Engineer: The surface to cover here is built mainly from strands, edged by helix and loops, and it mixes greasy side chains, tyrosines and charged groups. It belongs to an MPN domain-containing protein from an unclassified Opitutaceae bacterium. The binder is a 78-residue minibinder.

Target sequence: MRIYEIKLTYNLIQSGPAEALNCAAKVVAYMQGAFDAYPEQEMCYLICLNRKLKPTARIMITLGTQSASLLTPREFYRAAIAASASTVIAVHNHPSGHPGPSHADIQVTRQLRECGRILDIPLEDHIVIGTKEDDPLGLGYFSFREQGLI
Starting binder: RKSIEQYAAIGRDQIIDRLGGPAVDSIALIPEPMPPDPQGRGQLRILVYVDAPELSDAFIRRALAEIGDDLQRRIDAN

Backbone model:
């Protein structure tokens, strides 16, 4: 396997102190617009946080040639390490709008949690983004932490 | 206007189109301020993991250089 890098520069827009992402609702607000480029595809993001739970990077993670799918722990934590994350949050969307996790989502979340524990880069939450219209609970997202699954 | 993640998504699609989907193992799109530009500019790192022995290094480097130049012009024009 060969590894290549494209490096680009952009103007850093500072909008004042970044808010700590210490609950799922704040993460969902932070992710506004992030899925707009591919609304019909499942896309996965890694949010890197510092020790104060403030976001330092928001990384789109893709696997192979397919539309993004929920990634293996290898790709997720490779990106987290490359970005020097202290803690991490996983976020993905369901294009259907139904934010309920699949069995595969549950299994990978357990793997991400265990890997994070070993690497000392804890997984703070995993959030699935849908829409309020298609969520039976009217909330529009599912948080593994809020539902007691991590 | 467009976020840095939207430019990264354009770059991802161009990489897959130019190299061919089977050739690309994964892409990590890492917007970060490090190392900080003294003028307060951030950095977008696009890490491309290629598993395609049939593609030459020269072809890949040329394709990625052209994509990078196009992306940089788009970002600068924003």
């Amino acid at each position: 396997m060969r590894i290549y890098e494209i490096k680009l520069t952009y103007n850093l827009i500072q909008s004042g102190p970044a808010e700590a992402l210490n609950c799922a609702a704040k993460v969902v607000a932070y992710m506004q617009g992030a899925f707009d480029a591919y609304p019909e595809q499942e896309m996965c993001y890694l949010i890197c946080l510092n020790r104060k739970l403030k976001p330092t990077a928001r990384i789109m993670i893709t696997l192979g040639t397919q539309s993004a799918s929920l990634l293996t722990p290898r790709e997720f934590y490779r990106a987290a390490i490359a970005a020097s994350a202290s803690t991490v949050i996983a976020v993905h969307n369901h294009p259907s709008g139904h934010p309920g996790p699949s069995h595969a989502d549950i299994q990978v979340t357990r793997q991400l949690r265990e890997c994070g524990r070993i690497l000392d880069i804890p997984l703070e939450d995993h959030i699935v983004i849908g829409t309020k219209e298609d969520d039976p609970l009217g909330l529009g997202y599912f948080s593994f932490r809020e539902q007691g699954l991590i | 206007r467009k976020s840095i993640e939207q430019y990264a998504a354009i770059g991802r699609d161009q990489i897959i189109d130019r190299l061919g989907g089977p050739a690309v193992d994964s892409i990590a799109l890492i917007p970060e301020p490090m190392p900080p530009d003294p003028q307060g500019r951030g950095q977008l790192r696009i890490l491309v993991y290629v598993d395609a022995p049939e593609l030459s290094d020269a072809f890949i480097r040329r394709a990625l250089a052209e994509i990078g130049d196009d992306l940089q012009r788009r970002i600068d024009a924003n």

How does the starting design sit on it?

Analyst: The binder's second strand runs along target residues 2 to 10, pairing backbone to backbone. Its first strand lies near target residues 58 to 64, and its two helices add side-chain contacts. Everything we discuss, structures and outcomes alike, is a model's prediction; no experiment has checked any of it. The starting design is the first running best.

Engineer: Begin with Ile46, in the second strand. Could you say whether after I46T the binder attaches to the target better than before?

Analyst: No, it is predicted to attach less well, so the starting design stays. Ile46 pairs through its backbone with the target's Ile6. With Thr46 the model finds no pose it trusts, so there are no new contacts to read. Threonine is smaller and more polar, which may suit this greasy neighborhood less.

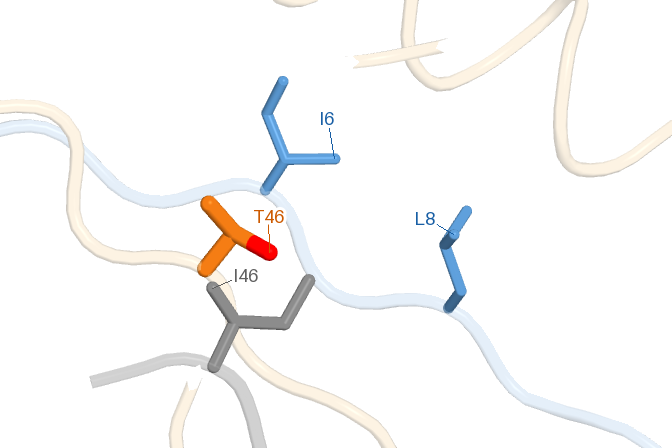
Close-up of I46T, with the old side chain in gray, the new one in orange and the target's Ile6 and Leu8 in blue. These views use one predicted model apiece and draw its polar contacts as dashes; the text follows the consensus of the predictions, so the two can differ.

Engineer: Next is Arg61, in the second helix. Does the R61M variant outperform the running best at binding?

Analyst: No, the prediction is that it underperforms, and the starting design is kept. Arg61 lies against the target's Tyr4. Methionine is also long and flexible but has no charge, and the modelled complex loses its reliable pose. A likely reason is that a positive group suits the face of a tyrosine better than a neutral one.

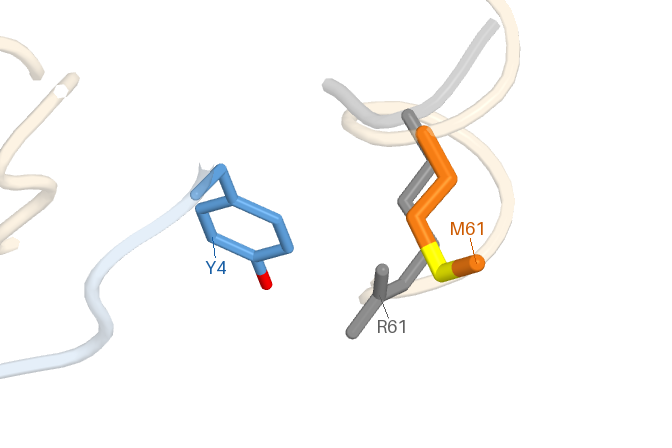
Close-up of R61M beside the target's Tyr4.

Engineer: Back to the second strand, at Leu47. Does the L47M variant bind the target less well than the running best?

Analyst: No, it is predicted to bind about as well, which is no reason to replace the starting design. Leu47 rests on the target's Glu5, and Met47 does the same. The binder's Arg45 also comes to lie on Glu5, and its Ile67 touches the target's Ile6. Swapping one greasy side chain for another of similar size probably changes little here.

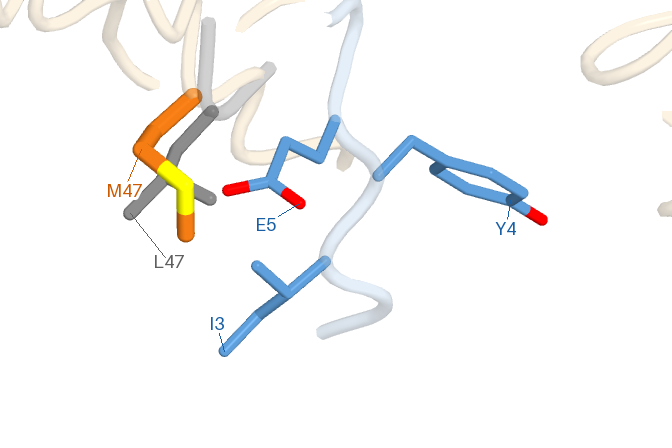
Close-up of L47M with the target's Ile3, Tyr4 and Glu5.

Engineer: Now Pro31, at the end of the first strand. Is the P31F variant worth pursuing for binding?

Analyst: Not for binding; the predicted strength is about unchanged, and the starting design remains. Pro31 touches the target's Arg58, whereas Phe31 pairs with Met60 through its backbone and also covers it. Against that, the binder's Asp25 loses its salt bridge with the target's Arg74 and its contacts with Met1 and Gly64. The gains and losses may roughly cancel.

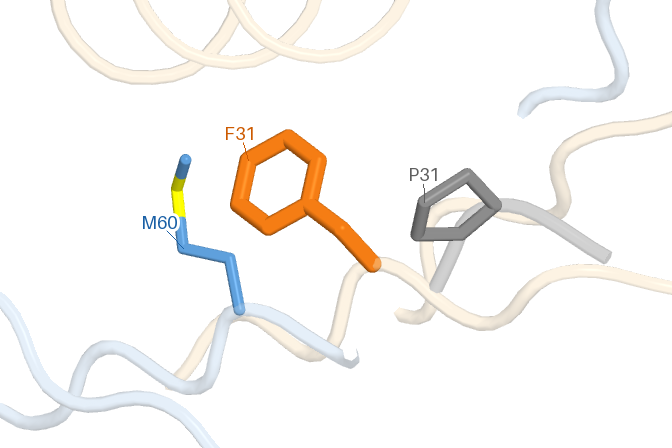
Close-up of P31F near the target's Met60, with the old binder laid onto the new pose.

Engineer: Pro53 sits in the loop after the second strand. Does P53N help or hurt?

Analyst: It hurts, according to the prediction, and the starting design carries on. Pro53 has only a slight contact with the target's Arg2, yet with Asn53 the model no longer settles on a dependable pose. So little contact is at stake that the interface doesn't explain the result.

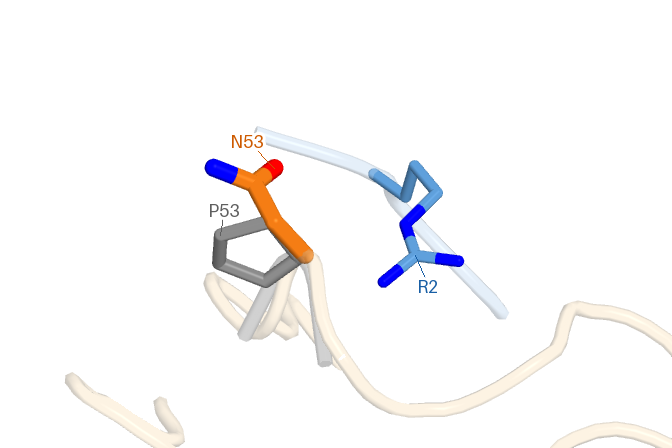
Close-up of P53N near the target's Arg2, with the variant laid onto the earlier design's pose.

Engineer: Tyr49 is near the end of the second strand. If we make Y49A, do we lose affinity?

Analyst: Yes, affinity is predicted to fall, so Tyr49 stays. It covers three target residues at once: Met1, Ile3 and Arg78. Alanine is far too small to replace that aromatic surface, which probably accounts for the loss of a confident pose.

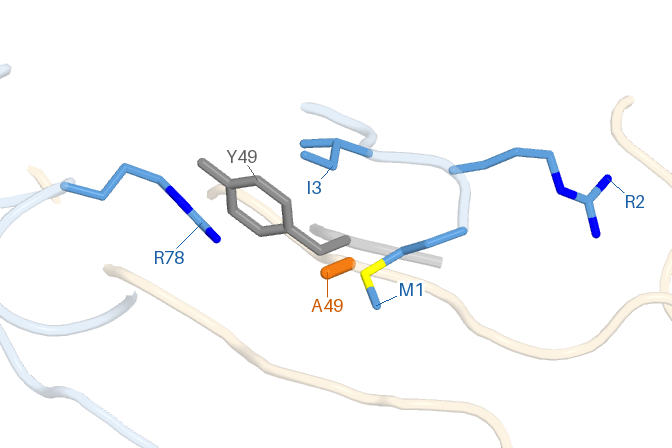
Close-up of Y49A with the target's Met1, Arg2, Ile3 and Arg78.

Engineer: Over to the first strand and Ser26. Could you say whether S26N makes the binder attach better than before?

Analyst: No, it is expected to attach about as before, and the starting design is retained. Ser26 hydrogen-bonds to the target's Arg78; Asn26 bonds instead to the backbone of Gly64 and rests on that residue. Elsewhere, Asp25 loses its salt bridge with Arg74 and Arg12 its hydrogen bond to Thr62, while the binder's Glu5 and Arg45 gain packing. One polar side chain replaces another, and the exchange looks even.

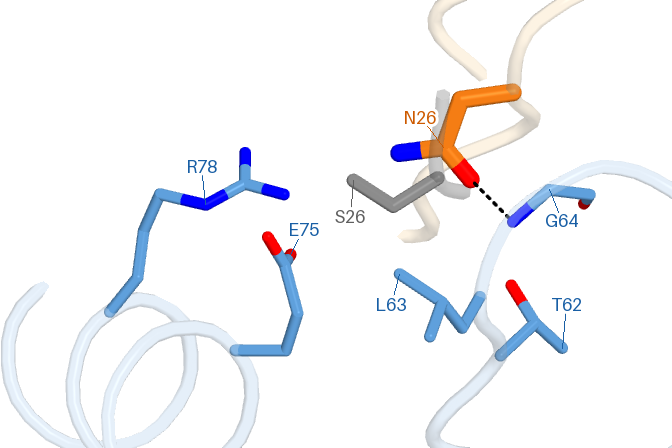
Close-up of S26N with the target's Thr62, Leu63, Gly64, Glu75 and Arg78.

Engineer: The binder has its own Glu5, in the first helix. Does the E5K variant outperform the running best?

Analyst: No, it is predicted to underperform, and Glu5 is kept. Glu5 forms a salt bridge with the target's Arg58. Lysine reverses the charge, setting positive against positive, and no trustworthy pose emerges. Repulsion is the likely reason.

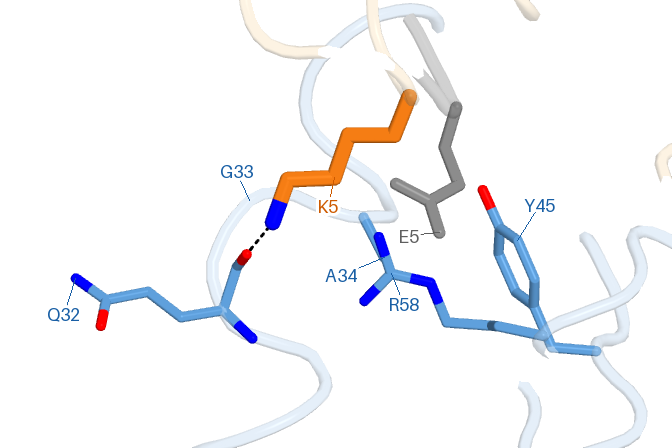
Close-up of E5K with the target's Gln32, Gly33, Ala34, Tyr45 and Arg58.

Engineer: Ser56 is in the loop leading to the second helix. Does the S56W variant bind less well than the running best?

Analyst: Yes, far less well by prediction, so the starting design still stands. Ser56 only grazes the target's Arg2, and with Trp56 the model has no confidence in any pose. Tryptophan's bulk may be hard to fit here, though the contacts alone can't confirm that.

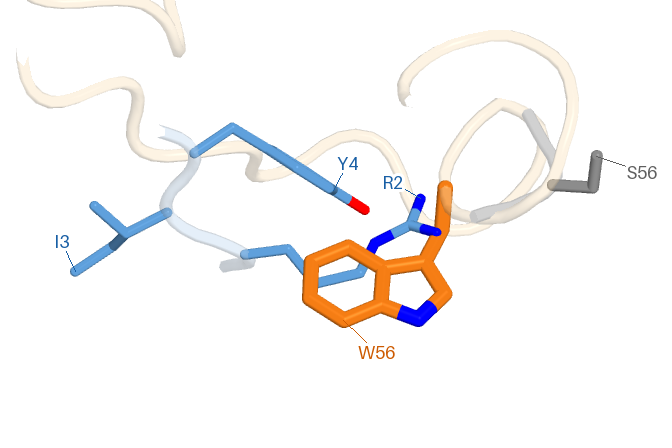
Close-up of S56W with the target's Arg2, Ile3 and Tyr4, the variant laid onto the earlier design's pose.

Engineer: Arg12 is in the first helix. Is the R12H variant worth pursuing for binding?

Analyst: Yes, it is predicted to bind far better and becomes the running best. Arg12 contacts the target's Thr62 and hydrogen-bonds to the backbone of Gln66. His12 keeps Thr62, gives up Gln66 and adds a hydrogen bond to Tyr38. The binder's Ile16, Ile27 and Ile46 also gain contacts with Gly64, Thr62 and Ile6. A shorter side chain that can still hydrogen-bond may fit this spot better.

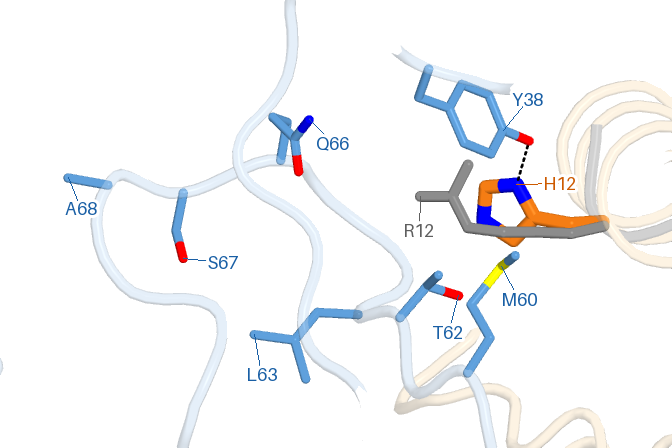
Close-up of R12H with the target's Tyr38, Met60, Thr62, Leu63, Gln66, Ser67 and Ala68.

Engineer: With His12 in place, take Gln43, in the second strand. Does Q43E help or hurt?

Analyst: It hurts, and the predicted drop is large; the His12 design stays. Gln43 lies on the target's Lys7, but Glu43 has only faint contact with Lys7 and its neighbors. A negative charge might have been expected to suit a lysine, yet no salt bridge appears. The contacts don't account for so large a drop.

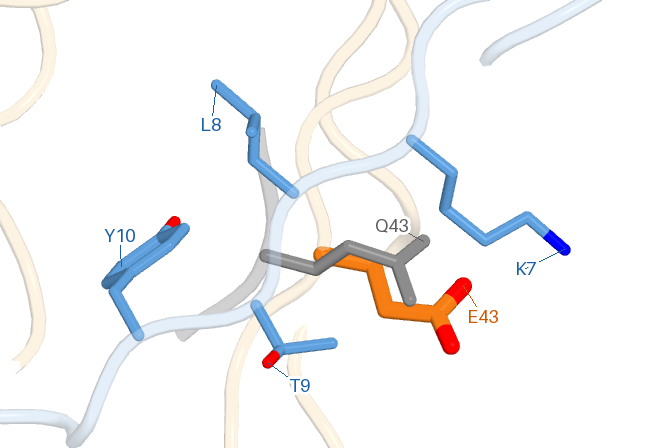
Close-up of Q43E with the target's Lys7, Leu8, Thr9 and Tyr10.

Engineer: Return to position 12. If we make H12I, do we lose affinity?

Analyst: Yes, a great deal by prediction, so His12 is kept. It hydrogen-bonds to the target's Tyr38 and Thr62, while Ile12 holds no lasting contact with the target. Asp25 also loses its salt bridge with Arg74. Isoleucine's side chain can't hydrogen-bond, which probably matters beside these polar partners.

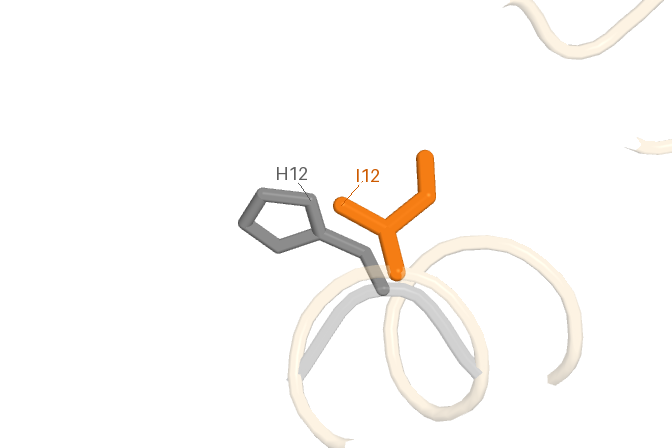
Close-up of H12I, with the old binder laid onto the new pose and no target residue near enough to be drawn.

Engineer: Pro33 is in the loop between the strands. Could you say whether after P33D the binder attaches better than before?

Analyst: Yes, it is predicted to attach better, and this design, with His12 and Asp33, is the new running best. Pro33 makes only slight contact with the target's Thr56, whereas Asp33 hydrogen-bonds to Tyr10. The binder's Asp51 loses its contact with Met1. The likely gain is a polar partner for the tyrosine.

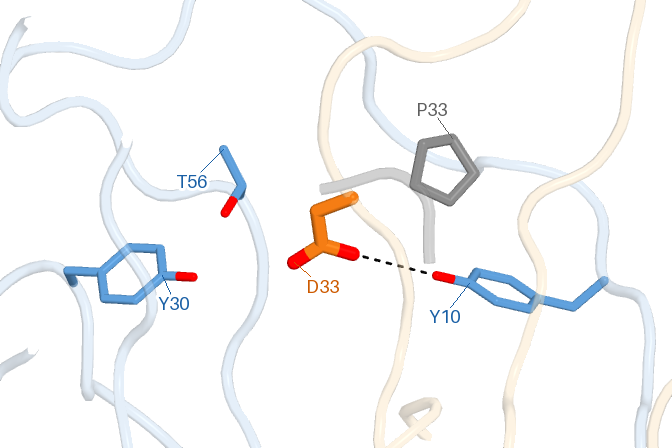
Close-up of P33D with the target's Tyr10, Tyr30 and Thr56.

Engineer: Position 31 again, now in this new setting. Does the P31F variant outperform the running best?

Analyst: No, it is predicted to underperform badly, and Pro31 stays. As before, Phe31 exchanges Arg58 for backbone pairing and packing with the target's Met60. This time the binder's Val24 loses Gly64 and Asp25 loses Met1. Those losses may contribute, but they don't clearly explain why a mutation that was neutral earlier is now so costly.

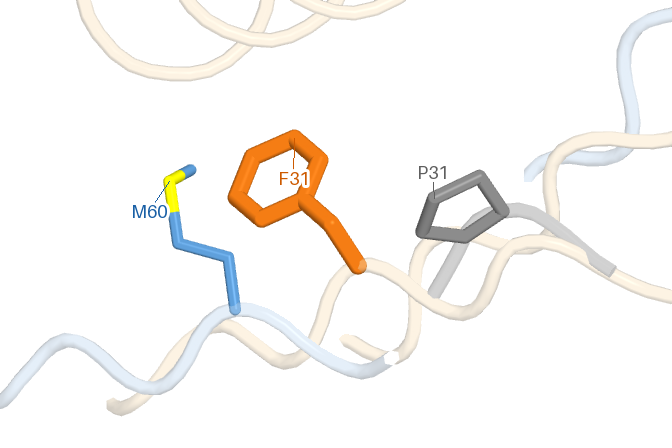
Close-up of P31F in the newer design, near the target's Met60, with the old binder laid onto the new pose.

Engineer: And the new Asp33: does the D33F variant bind less well than the running best?

Analyst: Yes, far less well in the prediction, so Asp33 is kept. The binder shifts on the target, and Phe33 meets Arg58 and Met60 instead of hydrogen-bonding to Tyr10. His12 loses Thr62 and Asp13 loses its packing on Tyr38. A bulky, greasy side chain seems a poor substitute for a small, charged one here.

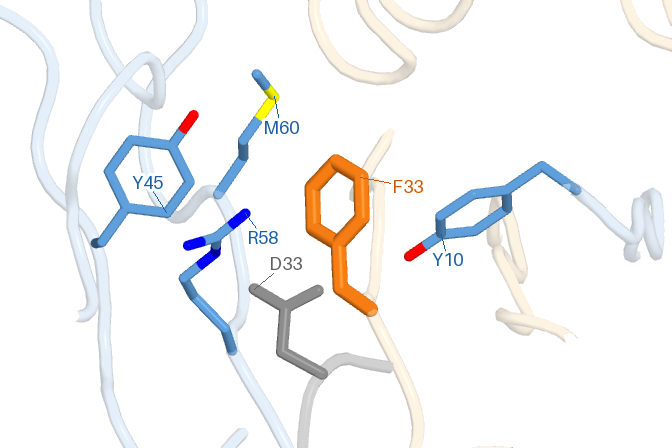
Close-up of D33F with the target's Tyr10, Tyr45, Arg58 and Met60, the old binder laid onto the new pose.

Engineer: Asp57 is at the start of the second helix. Is the D57E variant worth pursuing for binding?

Analyst: Not for binding; it is predicted to be about unchanged, and the running best stays. Asp57 hydrogen-bonds to the target's Tyr4, while Glu57 is merely close to Tyr4 and Arg2. Ile46 also loses its packing on Ile6. The charge is the same, and that one hydrogen bond is perhaps not critical.

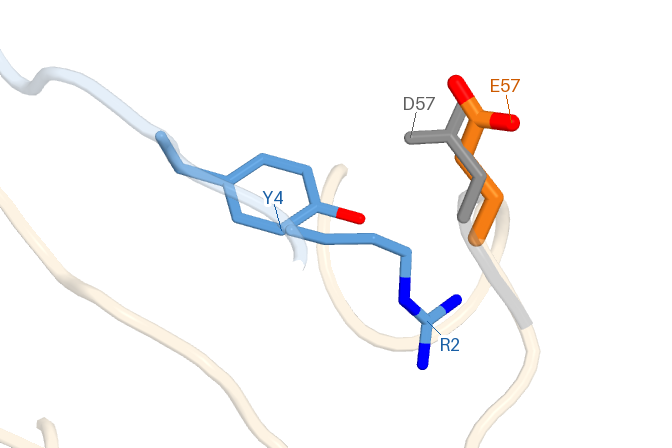
Close-up of D57E with the target's Arg2 and Tyr4.

Engineer: Leu29 is in the middle of the first strand. Does L29F help or hurt?

Analyst: It helps, by prediction, and Phe29 joins His12 and Asp33 in the running best. Leu29 and Phe29 both pair with the target's Met60 through the backbone and cover its side chain. With Phe29, the binder's Ala8 also reaches Met60, and Ser26 touches Glu75. The larger greasy surface probably suits methionine.

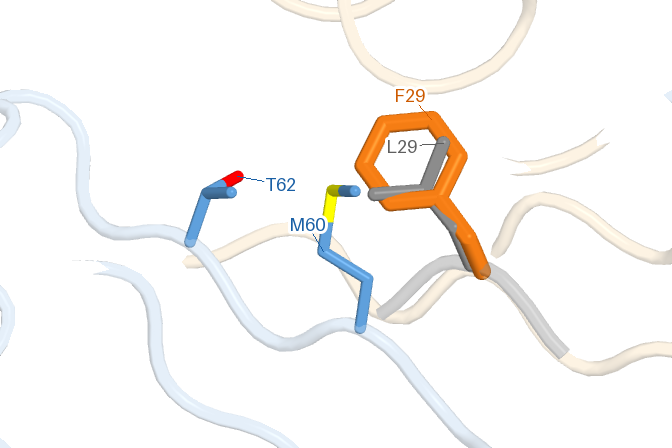
Close-up of L29F with the target's Met60 and Thr62.

Engineer: Gly42 opens the second strand. If we make G42H, do we lose affinity?

Analyst: No, affinity is predicted to hold at about the same level, so Gly42 is retained. Both residues pair with the target's Tyr10 through the backbone, and His42 adds packing on Tyr10 and Leu12. Meanwhile the binder's Arg41 loses its hydrogen bonds to Asn11 and to the backbone of Thr9. The new packing may simply offset those losses.

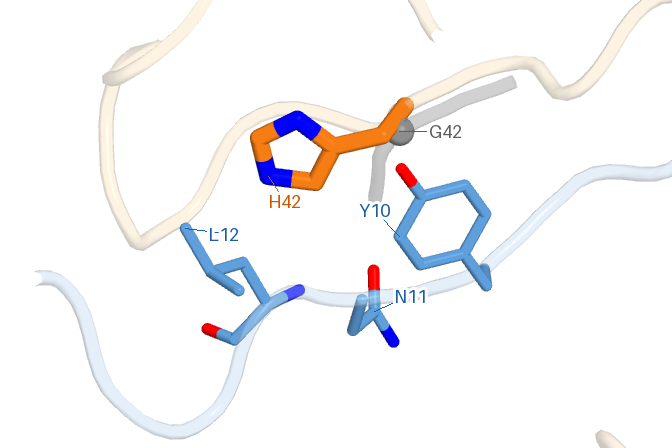
Close-up of G42H with the target's Tyr10, Asn11 and Leu12.

Engineer: Which design finishes as the overall best?

Analyst: The one carrying R12H, P33D and L29F, predicted to bind far better than the start.

Final binder: RKSIEQYAAIGHDQIIDRLGGPAVDSIAFIPEDMPPDPQGRGQLRILVYVDAPELSDAFIRRALAEIGDDLQRRIDAN

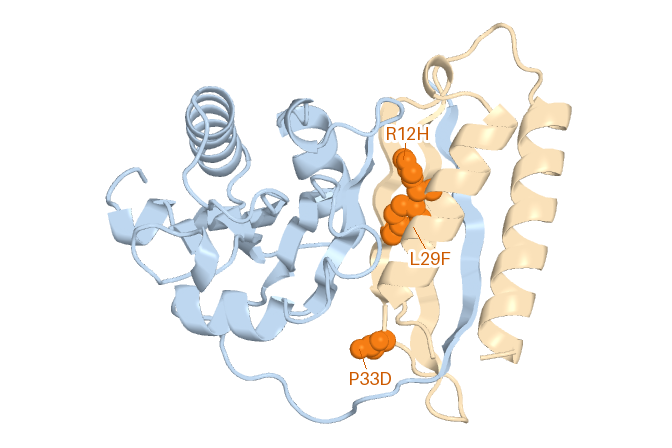
The whole final complex, target in pale blue and binder in pale orange, with the side chains that differ from the start as orange spheres.

Engineer: So what does this target want from a binder?

Analyst: The predictions favor a strand paired along target residues 2 to 12, with the right side chains around it. On that strand, they favor isoleucine over threonine at 46, and a large aromatic at 49 to cover Met1, Ile3 and Arg78. Position 43 favors glutamine over glutamate, despite the nearby lysine.

In the first helix, position 5 wants a negative charge for Arg58, and position 12 wants a side chain that can hydrogen-bond near Thr62: histidine best, arginine next, isoleucine poor. In the second helix, arginine is favored over methionine against Tyr4. At 29, a large greasy side chain suits Met60, with phenylalanine ahead of leucine.

Position 33 favors aspartate over proline or phenylalanine, but the reason is less secure, because its hydrogen bond to Tyr10 is absent from the final model's contacts. Proline is the safer choice at 31, since phenylalanine was neutral once and costly later. The loop residues Pro53 and Ser56 are best left alone, even though they touch little. Positions 26, 42, 47 and 57 tolerated the single changes tried.

Above all, the predictions warn against reversing the charge facing Arg58, shrinking the aromatic at 49, or putting bulky aromatics at 33 and 56.